The target is a bacterial catechol 2,3-dioxygenase-like lactoylglutathione lyase family enzyme.

Target sequence: MDYRIEVVTLPVSDVDVSLAFYRSLGFSVDVDYHPRDGFRVVQVTPPGSACSIQFGEGLTDAAPGSARTNYLVVDDLEAAHRELVANGIKIGDIQHKEPIDTWAGELVPGLDPERRPHASMAELSDPDGNTWTLQEINNR

Starting minibinder: GAEELLRRLRRHAATDADFERFARKFRRLYRRYPEYRPLFENFLRTLVRSLEEDGSGKKLTFEELDGALRRYRLFMRRYHGANDPAMFQ

Predicted structure:
Amino acid sequence: MDYRIEVVTLPVSDVDVSLAFYRSLGFSVDVDYHPRDGFRVVQVTPPGSACSIQFGEGLTDAAPGSARTNYLVVDDLEAAHRELVANGIKIGDIQHKEPIDTWAGELVPGLDPERRPHASMAELSDPDGNTWTLQEINNR
Amino acid sequence: GAEELLRRLRRHAATDADFERFARKFRRLYRRYPEYRPLFENFLRTLVRSLEEDGSGKKLTFEELDGALRRYRLFMRRYHGANDPAMFQ
């Protein structure tokens, strides 16, 4: 049986603040449904992703900001990083793993010189402290 | 109403042909399912406000507009029991 992750929930505090943040990453807004106090669903989709992210009111008991160490992947990390900085997003410096295949390896400043898949990354946090590792996979 | 929201959406479509193709599909669903019109209006309102607030001047193809509609219709199925397979044709 094949499975697909369709929607994941991020725990947030201020839904409008979170929505503005994910829009600034270029995510499309699919849903903003607020039929009554205490219940709101916002769904956003990263460009090119089959999986969407949702957040809101009354969706989860998880503490705001507790969804840490999730991954977003891009073809061109340097271009993505520039766009995010230009949009005022706080994003960490680009780093790469060296050696790439060791768990004990260290993060070294800058892009991987060979632009190997999964070698280069930058960390970003949303307003509640949910974290994403933005990682380069296909530079072409 | 829905027609005013469609008029605003037109400004954000990549071409008139993209918009007209999307609008025909949307109007068909809107007319066929009167019990879900508030949700279809919420969809259009959400999409239009997002595009207007974005300010980037981005224009959407039919595929992007249709993808947005498809994601909203799947949301309708998950939360409101809108299970009629014809809604996804």
């Amino acid at each position: 049986m094949d499975y697909r992750i369709e929607v994941v929930t991020l725990p947030v505090s201020d839904v409008d603040v979170s929505l503005a943040f994910y829009r600034s990453l270029g995510f499309s807004v699919d849903v903003d449904y607020h039929p009554r106090d205490g219940f709101r669903v916002v769904q956003v989709t990263p460009p090119g992703s089959a999986c969407s992210i949702q957040f809101g009111e009354g969706l989860t008991d998880a503490a705001p900001g507790s969804a840490r160490t999730n991954y977003l992947v891009v073809d061109d990390l340097e271009a993505a990083h520039r766009e995010l900085v230009a949009n005022g997003i706080k994003i960490g410096d680009i780093q790469h793993k060296e050696p790439i295949d060791t768990w004990a390896g260290e993060l070294v400043p800058g892009l991987d010189p060979e632009r190997r898949p999964h070698a280069s990354m930058a960390e970003l946090s949303d307003p509640d402290g949910n974290t994403w590792t933005l990682q380069e996979i296909n530079n072409r | 109403g829905a027609e005013e929201l469609l008029r605003r959406l037109r400004r954000h479509a990549a071409t008139d042909a993209d918009f007209e193709r999307f609008a025909r599909k949307f109007r068909r669903l809107y007319r066929r399912y009167p019990e879900y019109r508030p949700l279809f209006e919420n969809f259009l309102r959400t999409l239009v406000r997002s595009l207007e607030e974005d300010g980037s001047g981005k224009k959407l193809t039919f595929e992007e507009l249709d993808g947005a509609l498809r994601r909203y219709r799947l949301f309708m199925r998950r939360y409101h029991g809108a299970n009629d397979p014809a809604m996804f044709q």

All structures and binding changes described here are computed predictions, not measurements.

The first step was R71→Q, in the binder's fourth helix. The arginine had formed a salt bridge with target D30, hydrogen-bonded to target S28 and T45, and lain against D30 and T45. The predicted effect was negative. Glutamine still touched D30, but its hydrogen bonds shifted to target Q43 and S52, while binder R78 came against target V7. A shorter, neutral side chain cannot pair with the aspartate's charge, and the new contacts apparently did not make up the loss.

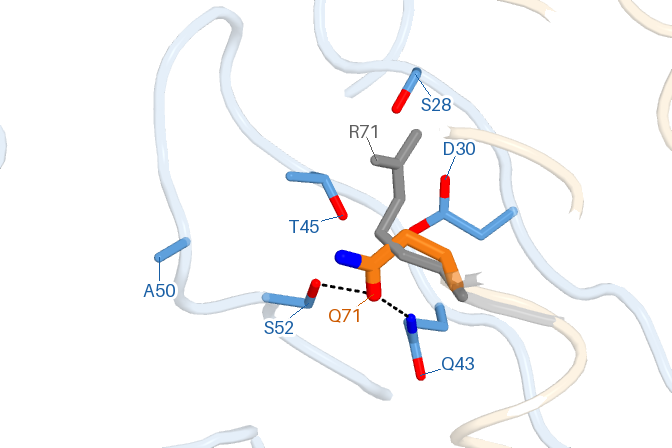
R71→Q near target S28, D30, Q43, T45 and S52, with the old side chain in gray, the new one in orange and target residues in blue. Each close-up shows one of several predicted models, with close polar atoms joined by dashes; the text counts only contacts that most of the models share.

The second step combined S50→H + R71→Q. Binder S50, in the third helix, had rested on target V29 and hydrogen-bonded through its backbone to target R23, while R71 paired with target D30. Predicted binding fell below that of the starting design. Histidine kept the serine's contacts, added a side-chain hydrogen bond to R23 and pressed against both R23 and target L19. These additions did not offset the pair's losses, which probably centred on the missing salt bridge at 71.

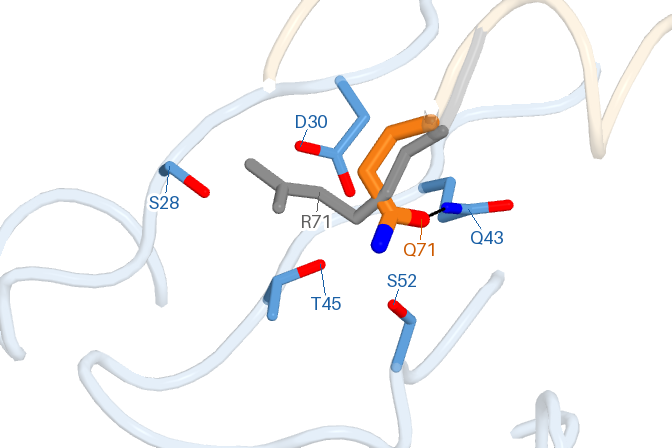
The R71→Q swap of this pair, beside target S28, D30, Q43, T45 and S52.

N42→D altered a third-helix asparagine that had hydrogen-bonded to the backbone of target D32. This had a negative predicted effect. The aspartate only grazed target D32 and Y33. Although similar in shape to asparagine, it lacks the amide's hydrogen-bond donor and brings a negative charge toward an acidic residue, and either difference could explain the result.

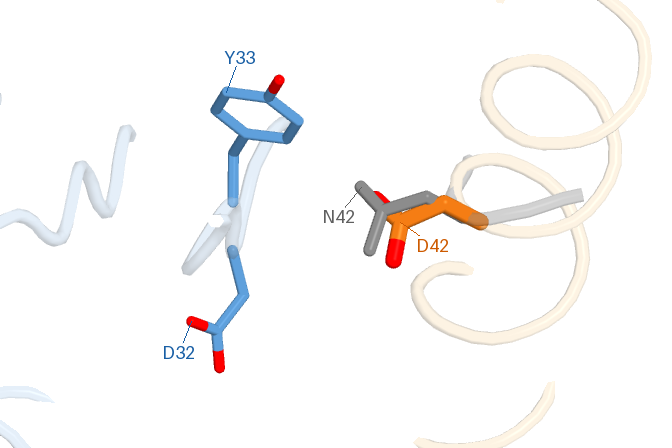
N42→D with target D32 and Y33.

Next came L39→I, at a third-helix leucine that had leaned on the ring of target Y33. The predicted effect was strongly negative. The complex could no longer be modelled with confidence, so no new contacts could be read. Isoleucine branches closer to the backbone and is less favorable in a helix, which may have mattered, but the size of the loss remained unexplained.

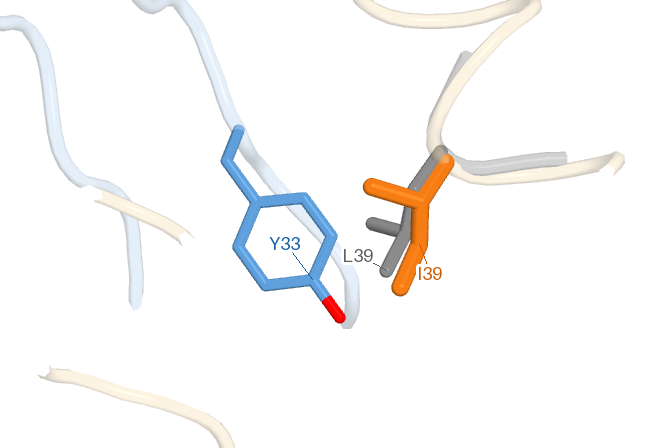
L39→I beside target Y33.

R71→H + F75→P changed neighboring turns of the fourth helix. R71 had bound target S28, D30 and T45, and F75 had nestled among target V31, Y33 and V41. Together the swaps had a large negative effect on predicted binding, and the binder's placement became uncertain. Proline removes the aromatic ring and tends to break a helix, while histidine lacks arginine's reach and dependable charge. Either could have done the damage.

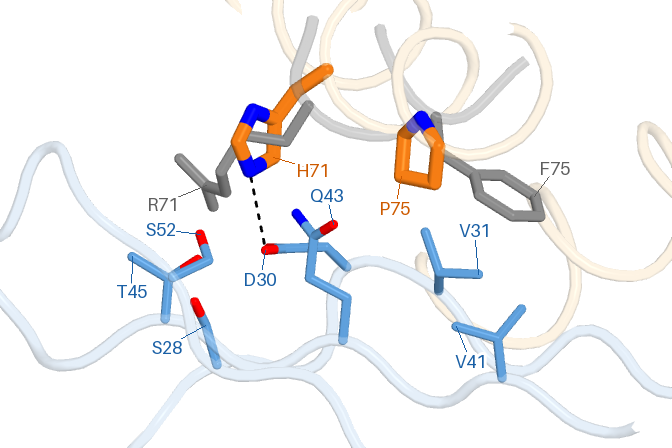
R71→H + F75→P, with target S28, D30, V31, V41, Q43 and T45.

The following step, E53→V + R71→Q, replaced the binder's salt-bridge partners for target R23 and D30, respectively. The predicted effect was negative relative to the running best, still the starting design. Valine made only glancing contact with R23, and the backbone of binder S50 lost its hydrogen bond to that residue. Glutamine again turned to target Q43 and S52, and binder R78 touched target V7. Lost charge pairing was the likely cause, though R71→Q was costly alone and the valine's share was unclear.

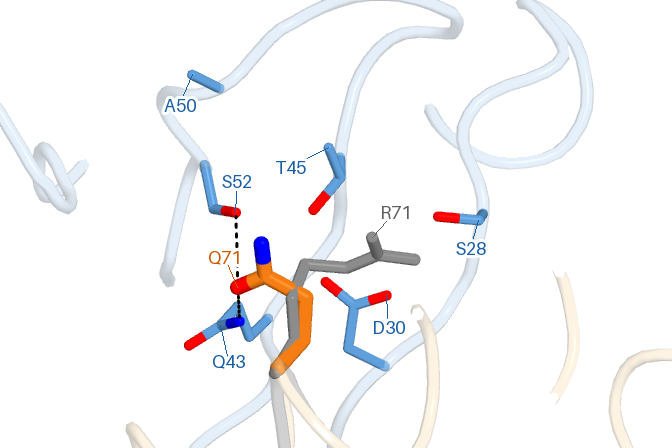
R71→Q in this step, among target S28, D30, Q43, T45 and S52.

R78→F put an aromatic ring in place of a fourth-helix arginine that had formed a salt bridge with target E6 and a hydrogen bond with target Q43. For predicted binding, the change was negative. Phenylalanine found no lasting contact with the target. This polar patch appeared to call for charge and hydrogen-bond donors, which a hydrocarbon ring cannot supply.

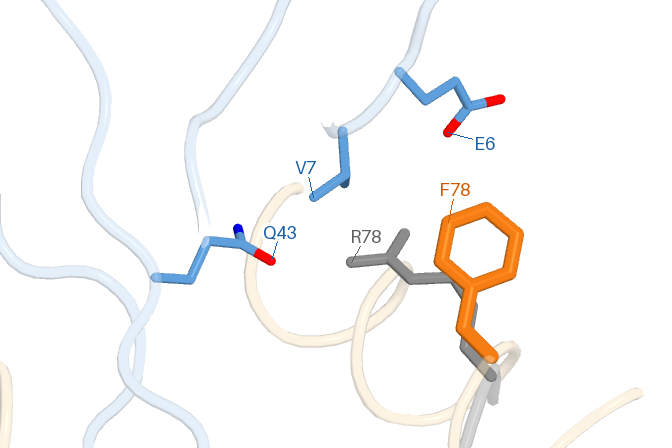
R78→F near target E6, V7 and Q43.

A68→I + Y79→I placed isoleucines toward both ends of the fourth helix's binding face. A68 had made no steady contact, whereas Y79 had rested against target F39. The predicted effect was positive, and the pair entered the running best. I68 reached target S28 and I79 settled against target Y33, although binder S50 lost its backbone hydrogen bond to target R23 in this model. The larger side chain at 68 plausibly filled space that alanine had left empty, but this step alone could not divide the credit.

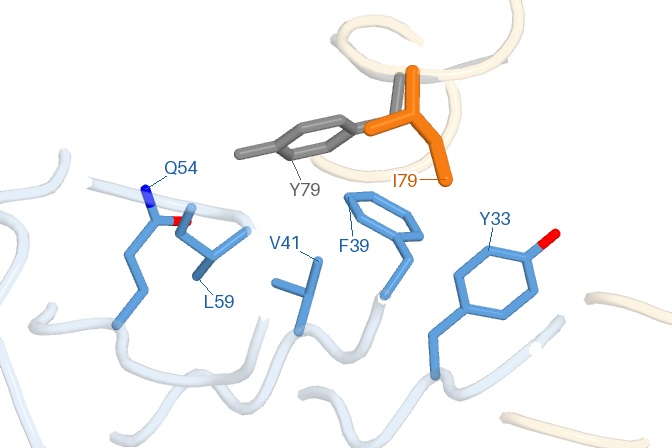
The Y79→I swap, with target Y33, F39, V41, Q54 and L59.

On that background, H80→F replaced a fourth-helix histidine that had both touched and hydrogen-bonded to target Y33. The swap had a positive predicted effect and was carried forward. Phenylalanine gave up the hydrogen bond but stayed against the tyrosine. A nonpolar ring is easier to bury than histidine, so covering Y33 seemed to be worth more here than bonding to it.

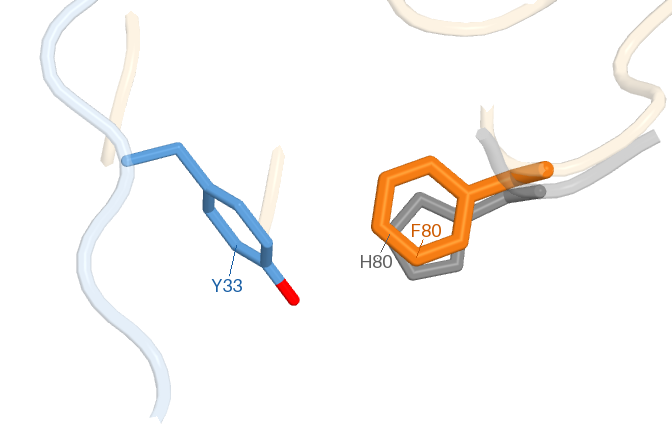
H80→F next to target Y33.

T46→E lengthened and charged a third-helix residue that had sat against target D32. Compared with the running best, the predicted effect was negative. Glutamate remained in contact with D32, bringing like charges close together, and binder S50 slipped off target V29. Repulsion was the likely reason, echoing the result with aspartate one turn away at 42.

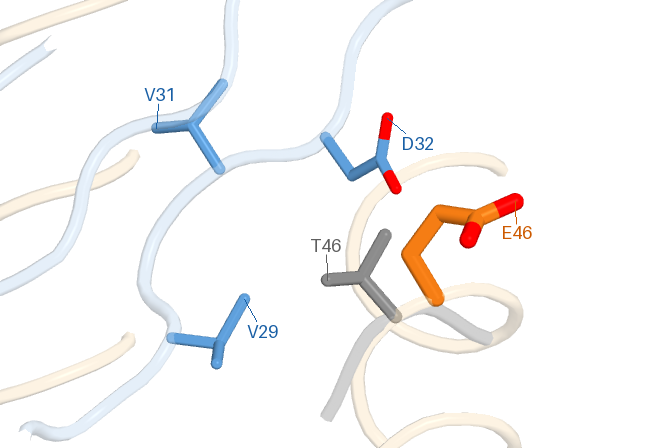
T46→E with target V29, V31 and D32.

The next step joined L39→R + R71→Q, exchanging the leucine that lay on target Y33 and the arginine that paired with target D30. Predicted binding dropped sharply. R39 scarcely reached Y33, and Q71 touched D30 while hydrogen-bonding to target Q43 and S52. R71→Q alone had cost less, albeit on the starting design, which suggested that losing the leucine's fit against Y33 added to the harm.

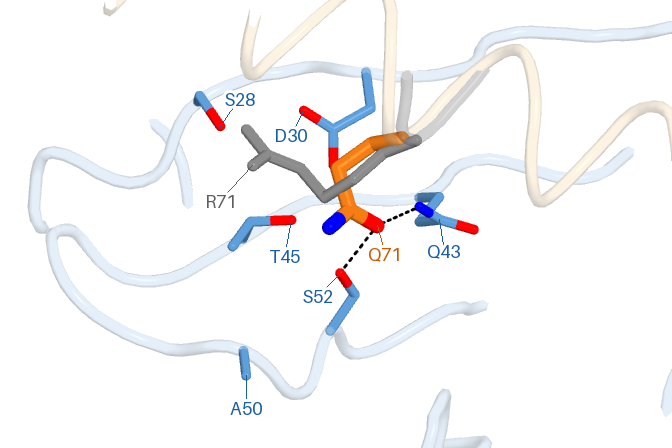
R71→Q, here paired with L39→R, near target S28, D30, Q43, T45 and S52.

S50→T + L60→I made two conservative swaps. In the running best, S50 lay on target V29 and again had its backbone hydrogen bond to target R23, while L60, in a loop, had no regular contact with the target. The predicted effect was positive, and both swaps were kept. T50 made the same contacts as serine, and I60 stayed clear of the target. Threonine's extra methyl group may have fitted V29 more snugly, or the loop may have settled differently, but the contacts did not explain the gain.

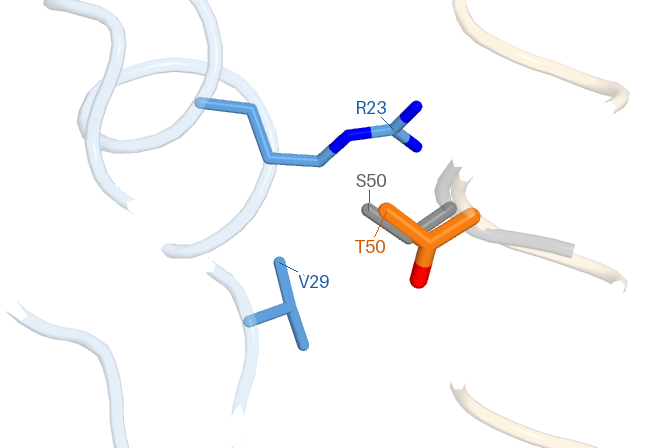
S50→T alongside target R23 and V29.

E53→P + R78→A removed charged side chains from the third and fourth helices. E53 had paired with target R23, and R78 had bound target E6 and Q43. The pair's predicted effect was heavily negative. Neither replacement held on to the target. Salt bridges were lost on both flanks of the interface, and proline may also have distorted the third helix, so the loss could not be assigned to one swap.

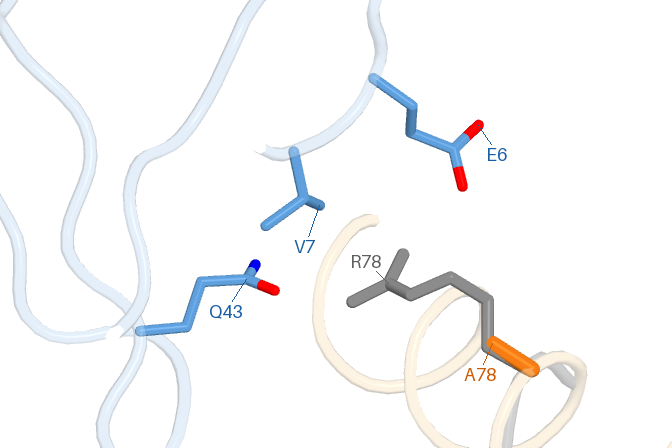
The R78→A swap, with target E6, V7 and Q43.

Then came T46→N + R71→H. By this point T46 both touched target D32 and hydrogen-bonded to its backbone, and R71 retained its bonds to target S28, D30 and T45. A large negative effect was predicted. Asparagine preserved the threonine's contacts. Histidine lay against D30 and T45 and hydrogen-bonded to target S52 and, through its backbone, to Q43, but it formed no salt bridge. This pointed to position 71 as the likelier cause, although neither swap was tested alone.

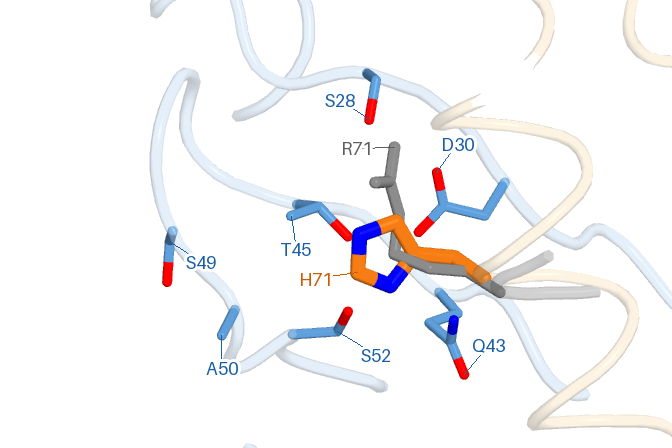
R71→H among target S28, D30, Q43, T45 and S52.

A2→V enlarged a residue in the binder's first helix that had made no sustained contact with the target. The predicted effect was neutral, and the running best stood. Valine was likewise out of contact, so its extra bulk presumably had nothing to act on.

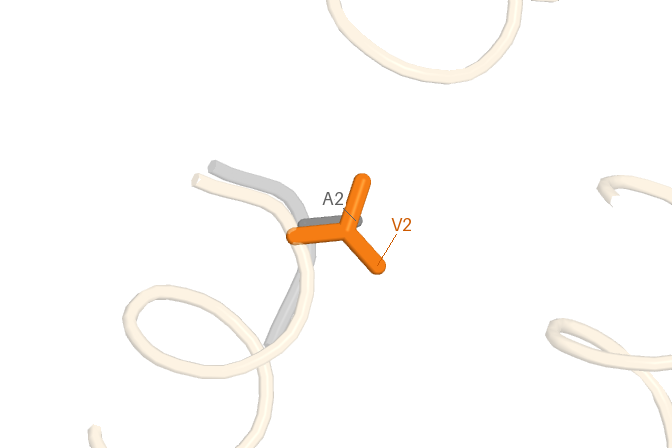
A2→V, with no target residue close enough to be drawn.

I79→Y restored the original tyrosine at a position where isoleucine, in the running best, no longer touched the target consistently. Predicted binding was essentially unchanged, and I79 stayed. The tyrosine hydrogen-bonded to target Q54 without evident benefit, perhaps because water could serve the same role. The reversal suggested that the earlier gain from A68→I + Y79→I owed more to position 68, though other residues had changed in between.

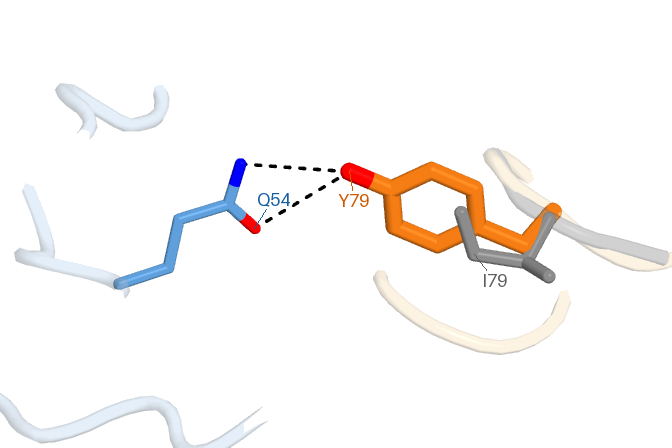
I79→Y near target Q54.

T46→V + I79→Y repeated that reversal at the loosely engaged position 79 and also replaced the threonine that touched target D32 and bonded to its backbone. The predicted effect was negligible, and neither swap was adopted. Valine kept the contact without the hydrogen bond, Y79 only brushed target Q54, and binder R49 formed a salt bridge with D32. Since I79→Y alone was neutral, the hydroxyl at 46 appeared dispensable, either because valine has the same shape or because the new salt bridge compensated.

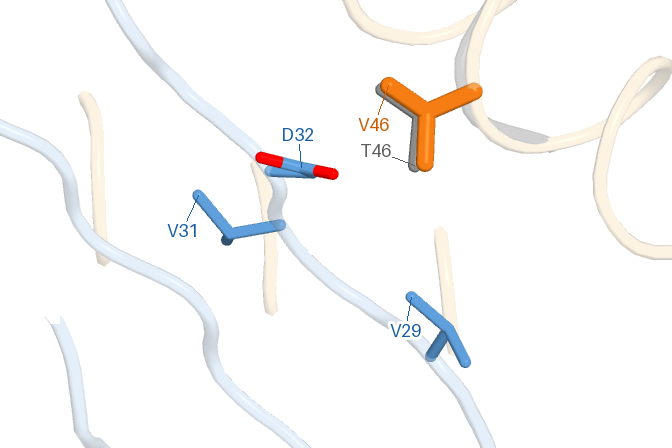
T46→V beside target V29, V31 and D32.

F19→Y added a hydroxyl to a second-helix ring that had not engaged the target. It made no appreciable difference to predicted binding and was not kept. Tyrosine also lay away from the interface, which probably explained the indifference.

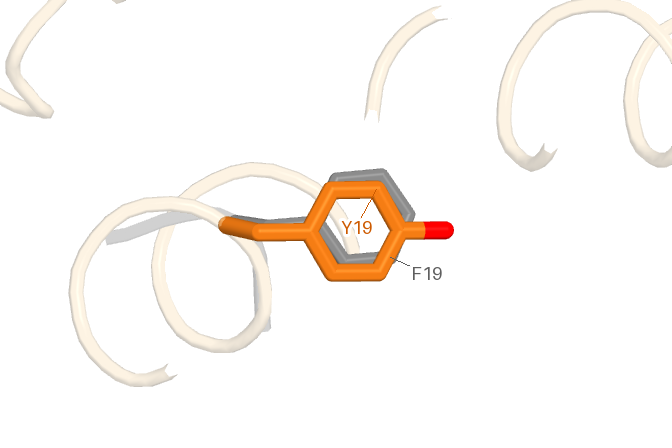
F19→Y, with no target residue near enough to appear.

The best design overall carried S50→T + L60→I + A68→I + Y79→I + H80→F. Its predicted binding was far better than that of the starting design, and its interface was modelled with confidence.

Final sequence: GAEELLRRLRRHAATDADFERFARKFRRLYRRYPEYRPLFENFLRTLVRTLEEDGSGKKITFEELDGILRRYRLFMRRIFGANDPAMFQ

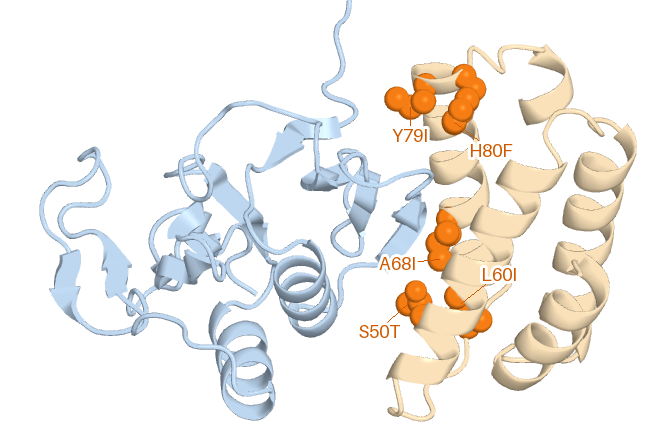
The whole final complex, with the target in pale blue, the binder in pale orange and the side chains that differ from the start as orange spheres.

The predictions favored a binder that laid its third and fourth helices across the target's strands, with a nonpolar center and complementary charges around it. At the center, target Y33 was covered by binder L39, F75 and F80, with F75 also meeting target V31 and V41, and binder Y72 resting on V31. Leucine was preferred at 39, where even isoleucine failed, and phenylalanine was preferred to histidine at 80. Binder I68 extended the contact to target S28 and D30, and T50 lay on target V29, though each arrived with a second swap.

Around that center, the predictions favored arginine at binder 71 for target D30, S28 and T45, and arginine at 78 for target E6 and Q43. Glutamate at 53 complemented target R23, although it was never changed alone. Near target D32, the preferred residues were asparagine at 42, to bond to the backbone, and a small neutral side chain such as threonine or valine at 46. The tested swaps at 2, 19 and 79 mattered little on their own. On the computed evidence, the things to avoid were acidic residues facing D32, neutral replacements for the salt-bridging arginines, loss of the leucine on Y33 and, probably, proline in either binding helix.